A lone tryptophan, set among oily side chains on a helix, is the landmark of this site on the bacterial transcriptional repressor SdpR.

Target sequence: MNEVFKALSDPTRRRILQLLGRGELTAGELSTHFDMSKPSMSHHFSVLKEADLVSSRREGQQIYYALNTTVLQDVMSRIWDLFGGPSEKGGGT

Starting design, an 84-residue minibinder: HKKLEGFLMPYPRKENGRIGFIFGYGLEGEEPKFLPIYAKSKEEIKEKIRRRLKEDGYSEEEFEELIEDLFSDDYIEEYIKAHQ

Co-folded model of the target and the binder:
């Protein structure tokens, strides 16, 4: 929970996740959306990987990142259920 | 001197025309807290966040700084428009 919270508490990392929501991207492709150094981008990818919100694979000289959609959905559902989110049935409850 | 951090994420729930979101917040290094939110607009989200942060003893300055970060781009507003 703390690792996911820290990962999500940065606007750059939230934008990375939004971009990956549309499909797998290379580190290079992701980096074109941001005005920051390669070490800074690598740090962000590392934080997301440590939280298990993204996965990576190497293919040749490229590193591909993909959103771990099931992990993200499970975390959000757990938070919603635990903290008393309203039921889907109308606002009577 | 710890800084208030947070995130705001859409959640796929809708109630009475309001869209679900999860607000997470807390001081650096401390256990985060969470608030599920139903809202129709950015302004409604901000009001619900302001109320929760005031209840938890955070200052208006801490609220304003967090809100600036949470709405630093147009993603939430565009999400609301797309799902109304």
């Amino acid at each position: 929970m703390n690792e996911v919270f820290k990962a999500l508490s940065d606007p750059t990392r939230r934008r990375i996740l939004q971009l990956l929501g549309r499909g797998e991207l290379t580190a290079g492709e992701l980096s074109t959306h941001f005005d920051m150094s390669k070490p800074s981008m690598s740090h962000h990818f590392s934080v997301l990987k440590e939280a298990d919100l993204v996965s990576s694979r190497r293919e040749g000289q490229q590193i591909y990142y993909a959103l771990n959609t099931t992990v993200l959905q499970d975390v959000m559902s757990r938070i919603w259920d635990l903290f008393g989110g309203p039921s889907e049935k109308g606002g009577g409850t | 001197h710890k800084k208030l951090e947070g995130f705001l994420m859409p959640y796929p729930r809708k109630e009475n025309g309001r869209i679900g979101f999860i607000f997470g917040y807390g001081l650096e290094g401390e256990e985060p807290k969470f608030l599920p939110i139903y809202a129709k607009s950015k302004e409604e989200i901000k009001e619900k966040i302001r109320r929760r942060l005031k209840e938890d003893g955070y200052s208006e300055e801490e609220f304003e700084e967090l809100i600036e970060d949470l709405f630093s781009d147009d993603y939430i507003e565009e999400y609301i428009k797309a799902h109304q």

All structures and outcomes here are computed, with each effect judged by comparing modelled interfaces rather than by measurement.

At the start, binder residues Y11, R13, I22, P36 and Y38 surround that tryptophan, the target's W80. The binder's F7 rests against target F5, L8 and M76, while its D69 forms a salt bridge with target R14. Each step makes one or more substitutions in the incumbent, the best binder design so far.

## Step 1: Position 30

Should we worry that E to K at position 30 might wreck binding?

Result: No, predicted binding is about the same, and the incumbent stays. The loop glutamate has no steady target contact, and lysine only grazes target N2, which may be why reversing the charge matters so little.

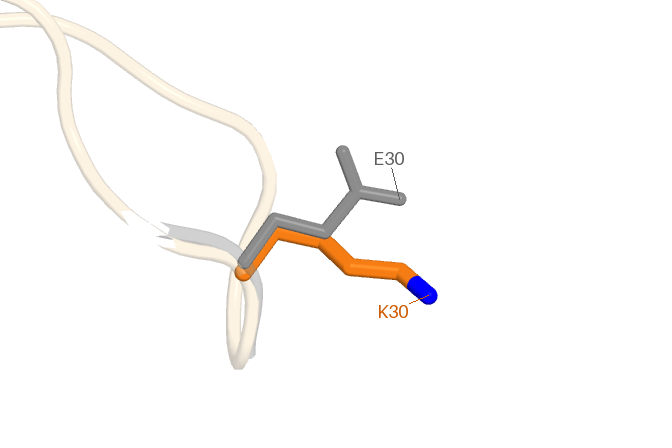
E to K at position 30, old side chain gray and new orange, with no target residue (blue in other close-ups) near enough to draw. The close-ups each come from a single predicted structure, whose polar contacts are dashed; the text goes by what most predictions agree on, which may be fewer bonds.

## Step 2: Positions 5 and 11

What is the outcome of E to S at position 5 with Y to K at position 11?

Result: A large predicted reduction in binding. In the incumbent, E5 skims target F5 and S9, while the loop residue Y11 lies against target M76, S77 and W80. The variant cannot be placed on the target with confidence, so its contacts are unknown. A charge may suit that oily patch poorly, but neither substitution is tested alone.

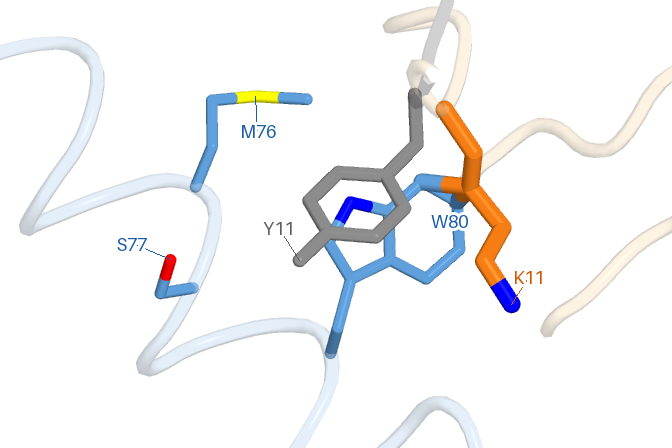
Y to K at position 11, with target M76, S77 and W80.

## Step 3: Position 34

Would F to Y at position 34 make binding weaker or stronger?

Result: Stronger, by prediction, and the variant becomes the incumbent. This strand residue keeps its ring against target I79 and F83 but leaves M1, and binder D69 gains a backbone hydrogen bond to target R14. The added hydroxyl has no evident partner, so it may act by shifting how the binder sits.

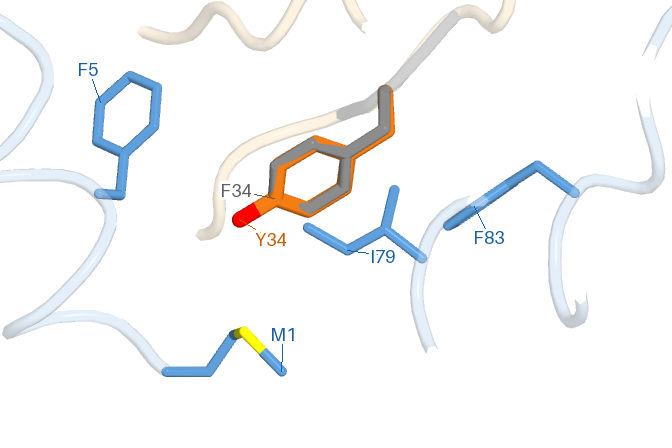
F to Y at position 34, with target M1, F5, I79 and F83.

## Step 4: Position 11

Is Y to V at position 11 a threat to binding?

Result: No, it seems to leave modelled binding alone, and it is not kept. Valine holds target M76 and W80 but releases S77, which gains a hydrogen bond from binder R13. Binder Y34 picks up target M1, and binder D69 loses its backbone bond to R14. A smaller hydrophobic side chain appears sufficient here.

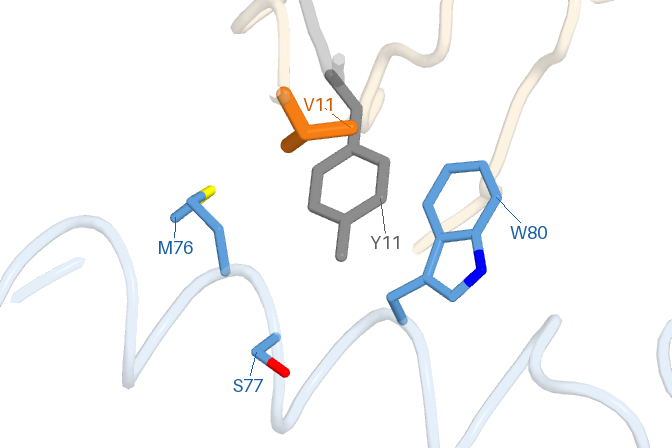
Y to V at position 11, with target M76, S77 and W80.

## Step 5: Position 69

What does D to N at position 69 do to binding?

Result: A predicted improvement, which is carried forward. This helix residue still meets target P11 and keeps its backbone bond to target R14, but the salt bridge to that arginine becomes a hydrogen bond. A neutral amide may be cheaper to withdraw from water than a charged carboxylate.

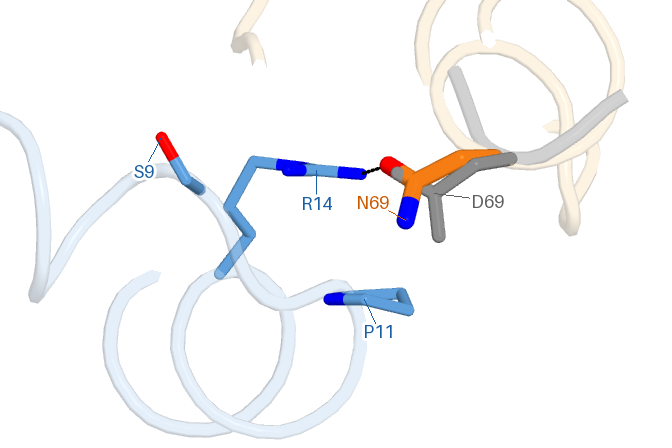
D to N at position 69, with target S9, P11 and R14.

## Step 6: Positions 31 and 70

Would E to D at position 31 with L to E at position 70 weaken or strengthen binding?

Result: Much weaker binding is expected. Both positions go from marginal contact to polar bonds: D31 forms a hydrogen bond with target N2, and E70 a salt bridge with target R14. Binder F7 also reaches R14, but binder N69 loses target P11 and both bonds to R14. The new glutamate may draw the arginine away from a better arrangement, though the two substitutions cannot be separated.

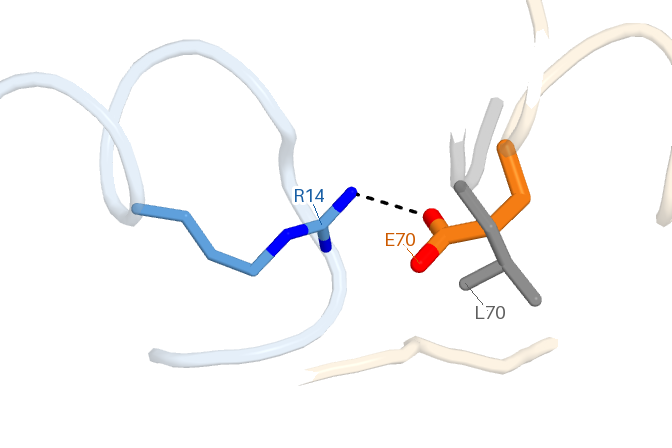
L to E at position 70, with target R14.

## Step 7: Positions 22 and 31

Should I to M at position 22 with E to S at position 31 worry us?

Result: Yes, binding is predicted to worsen greatly. Methionine meets target M76, I79 and W80 just as isoleucine does, while serine gives up a faint contact with target N2. These contacts hardly explain the loss. Branched isoleucine may brace its strand better, but either substitution could be responsible.

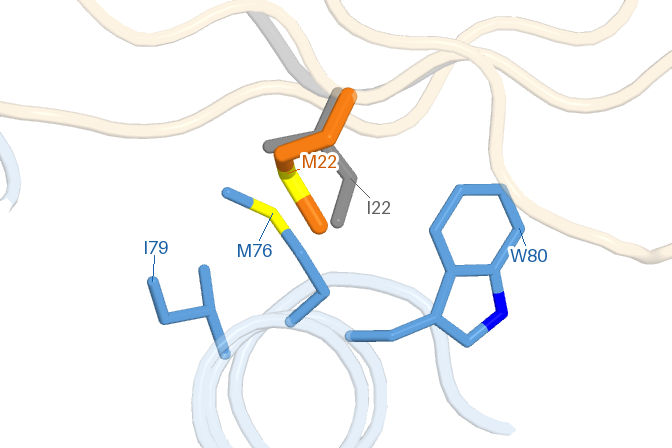
I to M at position 22, with target M76, I79 and W80.

## Step 8: Positions 5 and 72

What follows from E to L at position 5 with S to P at position 72?

Result: An improvement in computed binding, and both join the incumbent. Leucine lies against target F5, as the glutamate by now does, but offers the ring a more hydrophobic partner. Proline settles against target P11, which serine only brushes, and may stiffen its loop. Binder M9 also gains contact with target R14. The credit belongs to the pair.

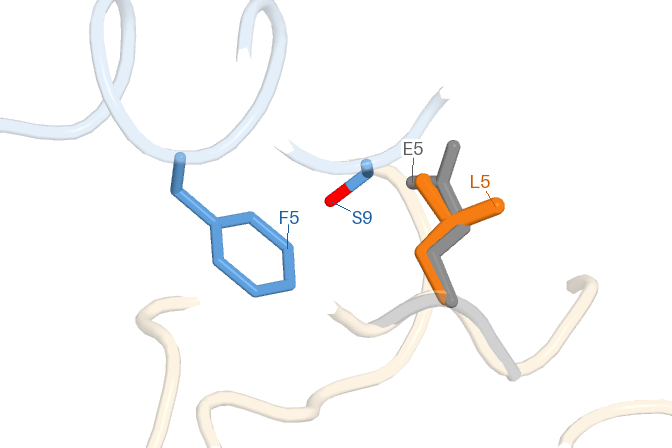
E to L at position 5, with target F5 and S9.

## Step 9: Position 7

Would F to W at position 7 give weaker or stronger binding than the incumbent?

Result: Weaker, the prediction suggests. The larger ring keeps target F5, L8 and M76 and adds S9, R14 and I79. Touching more need not mean fitting better, and tryptophan may crowd a space that phenylalanine already fills.

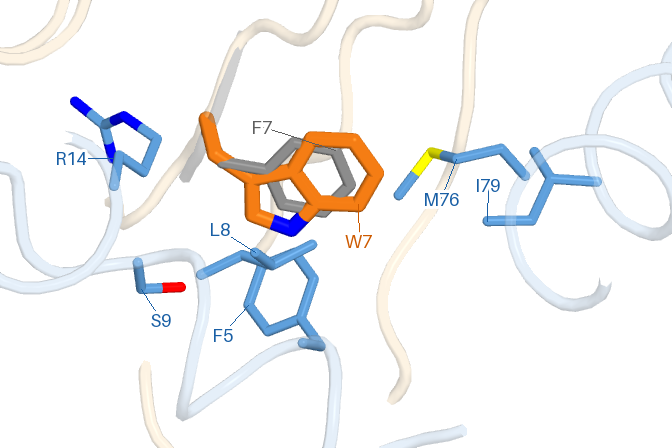
F to W at position 7, with target F5, L8, S9, R14, M76 and I79.

## Step 10: Position 15

Could E to N at position 15 spoil binding?

Result: No, little change is predicted, and the incumbent stands. The strand glutamate only just reaches target P86, and asparagine has no lasting contact, so there seems little to lose.

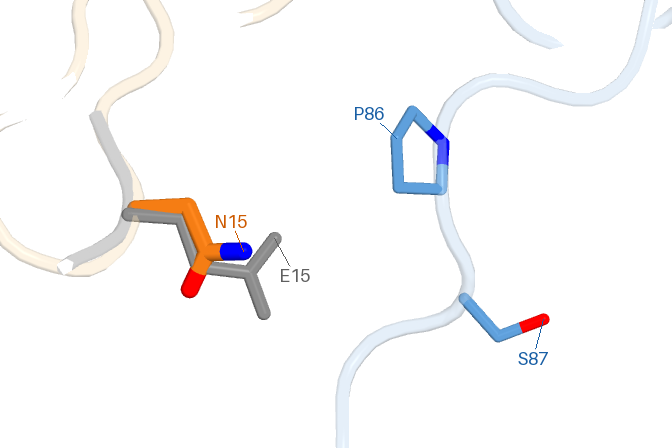
E to N at position 15, with target P86 and S87.

## Step 11: Position 8

How does binding respond to L to M at position 8?

Result: With a large predicted reduction. Either side chain merely grazes target R14, but the neighbouring binder M9 loses its contact with that arginine. Leucine may help hold this strand in place, since its own target contact does not explain the drop.

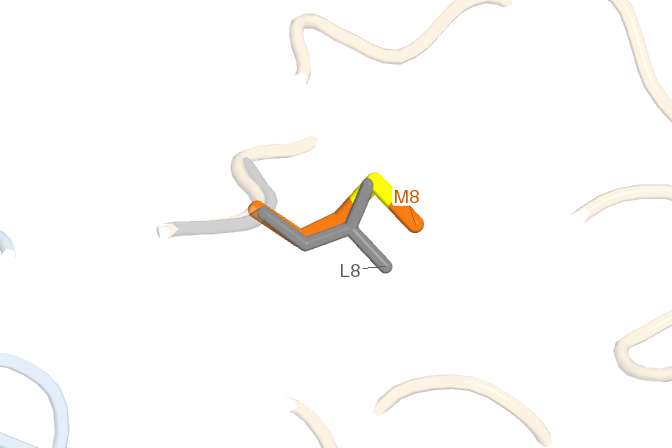
L to M at position 8, with no target residue near enough to draw.

## Step 12: Position 15

Is binding weaker or stronger with E to D at position 15?

Result: Probably neither, as the predictions are roughly equal, and glutamate stays. The shorter aspartate keeps the charge but loses the faint contact with target P86. Together with the asparagine variant, this suggests a tolerant position.

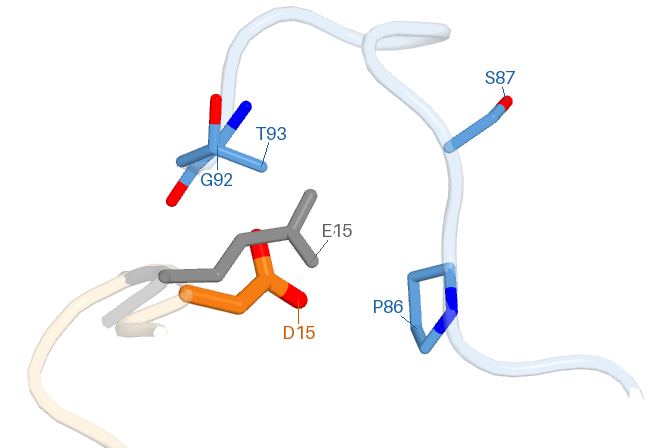
E to D at position 15, with target P86, S87, G92 and T93.

## Step 13: Position 38

Is Y to F at position 38 cause for concern?

Result: No, modelled binding is about level, and the incumbent is retained. Without its hydroxyl, this strand residue loses target P86 but still leans on W80. The contact with tryptophan may be the more useful of the two.

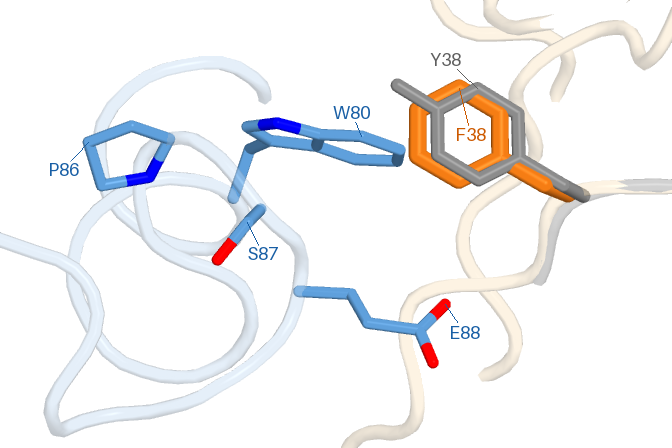
Y to F at position 38, with target W80, P86, S87 and E88.

## Step 14: Position 34

What is the outcome of Y to F at position 34?

Result: A large reduction in predicted binding. Restoring phenylalanine keeps target I79 and F83 and regains M1, while binder M9 loses target M76. This agrees with step 3 and suggests that the hydroxyl influences the fit beyond its own position.

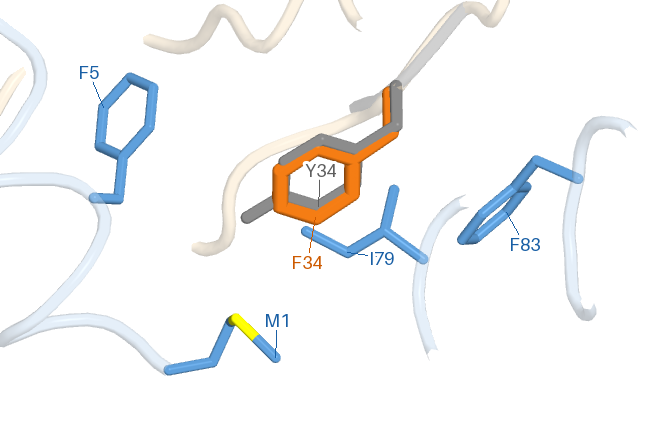
Y to F at position 34, with target M1, F5, I79 and F83.

## Step 15: Positions 13 and 34

Would R to P at position 13 with Y to F at position 34 loosen or tighten binding?

Result: It is expected to loosen greatly. Proline loses the arginine's contact with target W80, and F34 meets target L82 as well as I79 and F83. Binder M9, Y11 and I22 lose target R14, S77 and W80, respectively. Proline lacks a backbone NH and may distort the strand, but phenylalanine alone is already very costly.

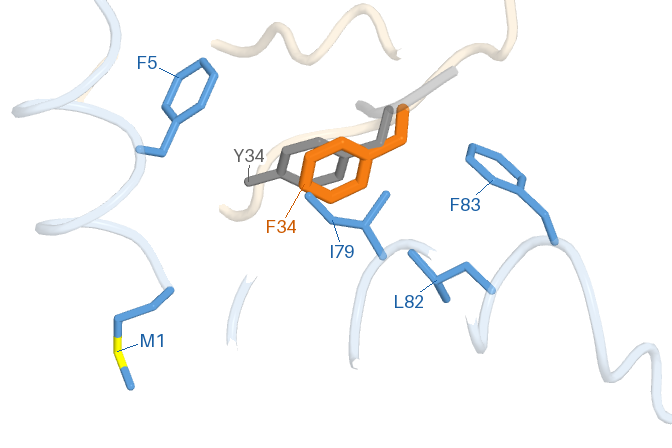
Y to F at position 34, with target M1, F5, I79, L82 and F83.

## Step 16: Positions 69 and 75

Should we be wary of N to Y at position 69 with Y to L at position 75?

Result: Yes, computed binding is far worse. Y69 keeps target P11 and the backbone bond to R14 but lacks asparagine's additional hydrogen bond to it. L75 still rests against target Q18. The missing bond is a plausible cause, though losing the ring at position 75 may also matter.

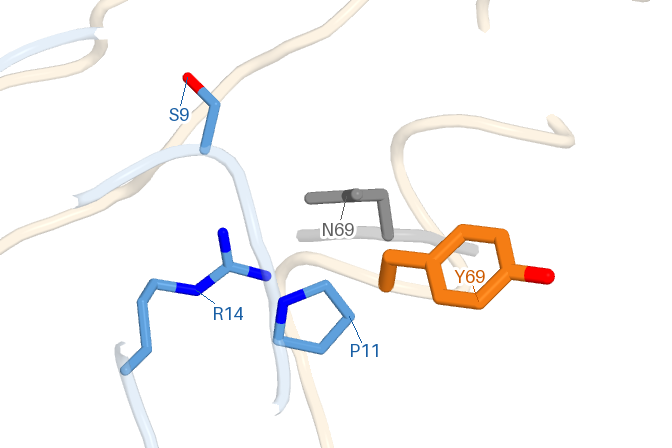
N to Y at position 69, with target S9, P11 and R14.

## Step 17: Position 34

What happens to binding with Y to S at position 34?

Result: A large predicted reduction. Serine scarcely reaches target I79 and F83, and binder M9 loses target R14. A hydroxyl without the ring appears insufficient for this hydrophobic surface.

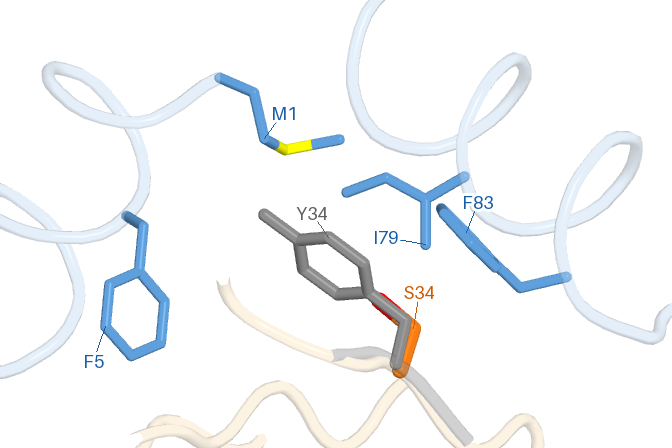
Y to S at position 34, with target M1, F5, I79 and F83.

## Step 18: Positions 22 and 25

Is binding weaker or stronger after I to M at position 22 with Y to V at position 25?

Result: Far weaker, by prediction. Position 22 still meets target M76, I79 and W80, and position 25, on the same strand, still skims target F5, so the contacts offer no explanation. Methionine has now appeared in two poor variants, which casts suspicion on it without isolating it.

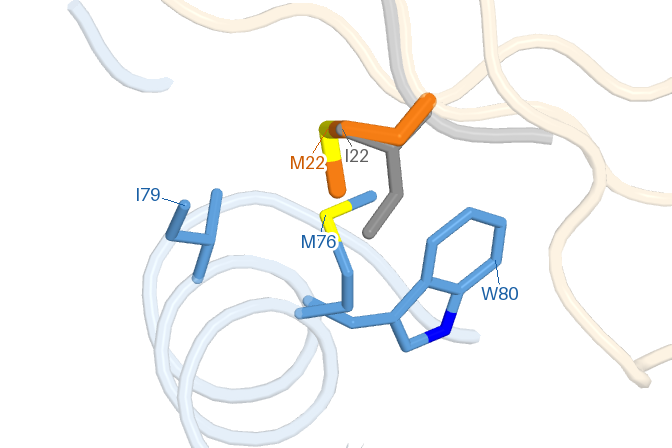
I to M at position 22, with target M76, I79 and W80.

## Step 19: Position 75

Might Y to F at position 75 damage binding?

Result: No, the prediction shows no meaningful shift, and tyrosine stays. Either ring on this helix lies against target Q18, so the hydroxyl seems dispensable.

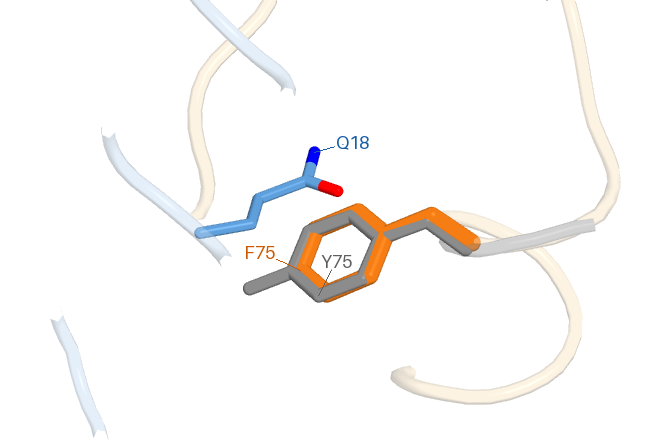
Y to F at position 75, with target Q18.

## The final design

The best design overall is the incumbent from step 8: HKKLLGFLMPYPRKENGRIGFIFGYGLEGEEPKYLPIYAKSKEEIKEKIRRRLKEDGYSEEEFEELIENLFPDDYIEEYIKAHQ

It carries E to L at position 5, F to Y at position 34, D to N at position 69 and S to P at position 72. Its predicted binding is far better than the starting design's, and its interface is modelled with confidence.

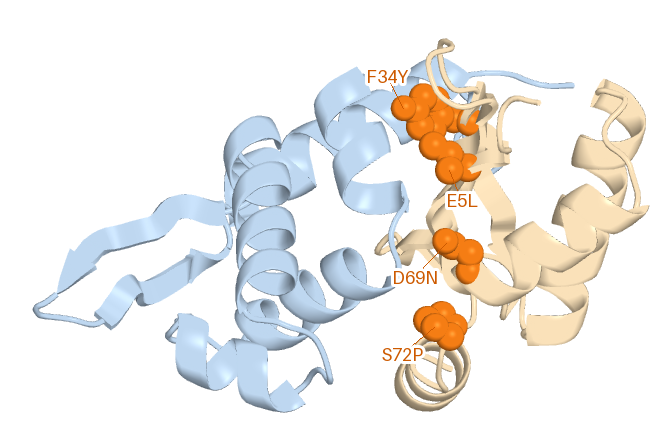
The final complex, target pale blue and binder pale orange, with side chains that differ from the start as orange spheres.

## What SdpR wants from a binder

The predictions favor a largely hydrophobic sheet over the target's F5, L8, M76, I79, W80 and F83. On the binder, that means tyrosine at position 34, with both ring and hydroxyl, phenylalanine at 7 and probably isoleucine at 22. Binder R13 and P36 help surround target W80, along with tyrosine or valine at 11 and tyrosine or phenylalanine at 38.

Near target P11 and R14, they favor neutral, hydrogen-bonding asparagine at binder position 69, and leucine at 8, which may keep binder M9 in place. Leucine at 5 and proline at 72 are favored as a pair. Positions 15 and 30 tolerate the substitutions tried, and position 75 accepts tyrosine or phenylalanine.

The predictions argue against tryptophan at 7, methionine at 8, and phenylalanine or serine at 34. Lysine at 11, proline at 13, methionine at 22, tyrosine at 69 and glutamate at 70 also look risky, although each is seen only alongside another substitution.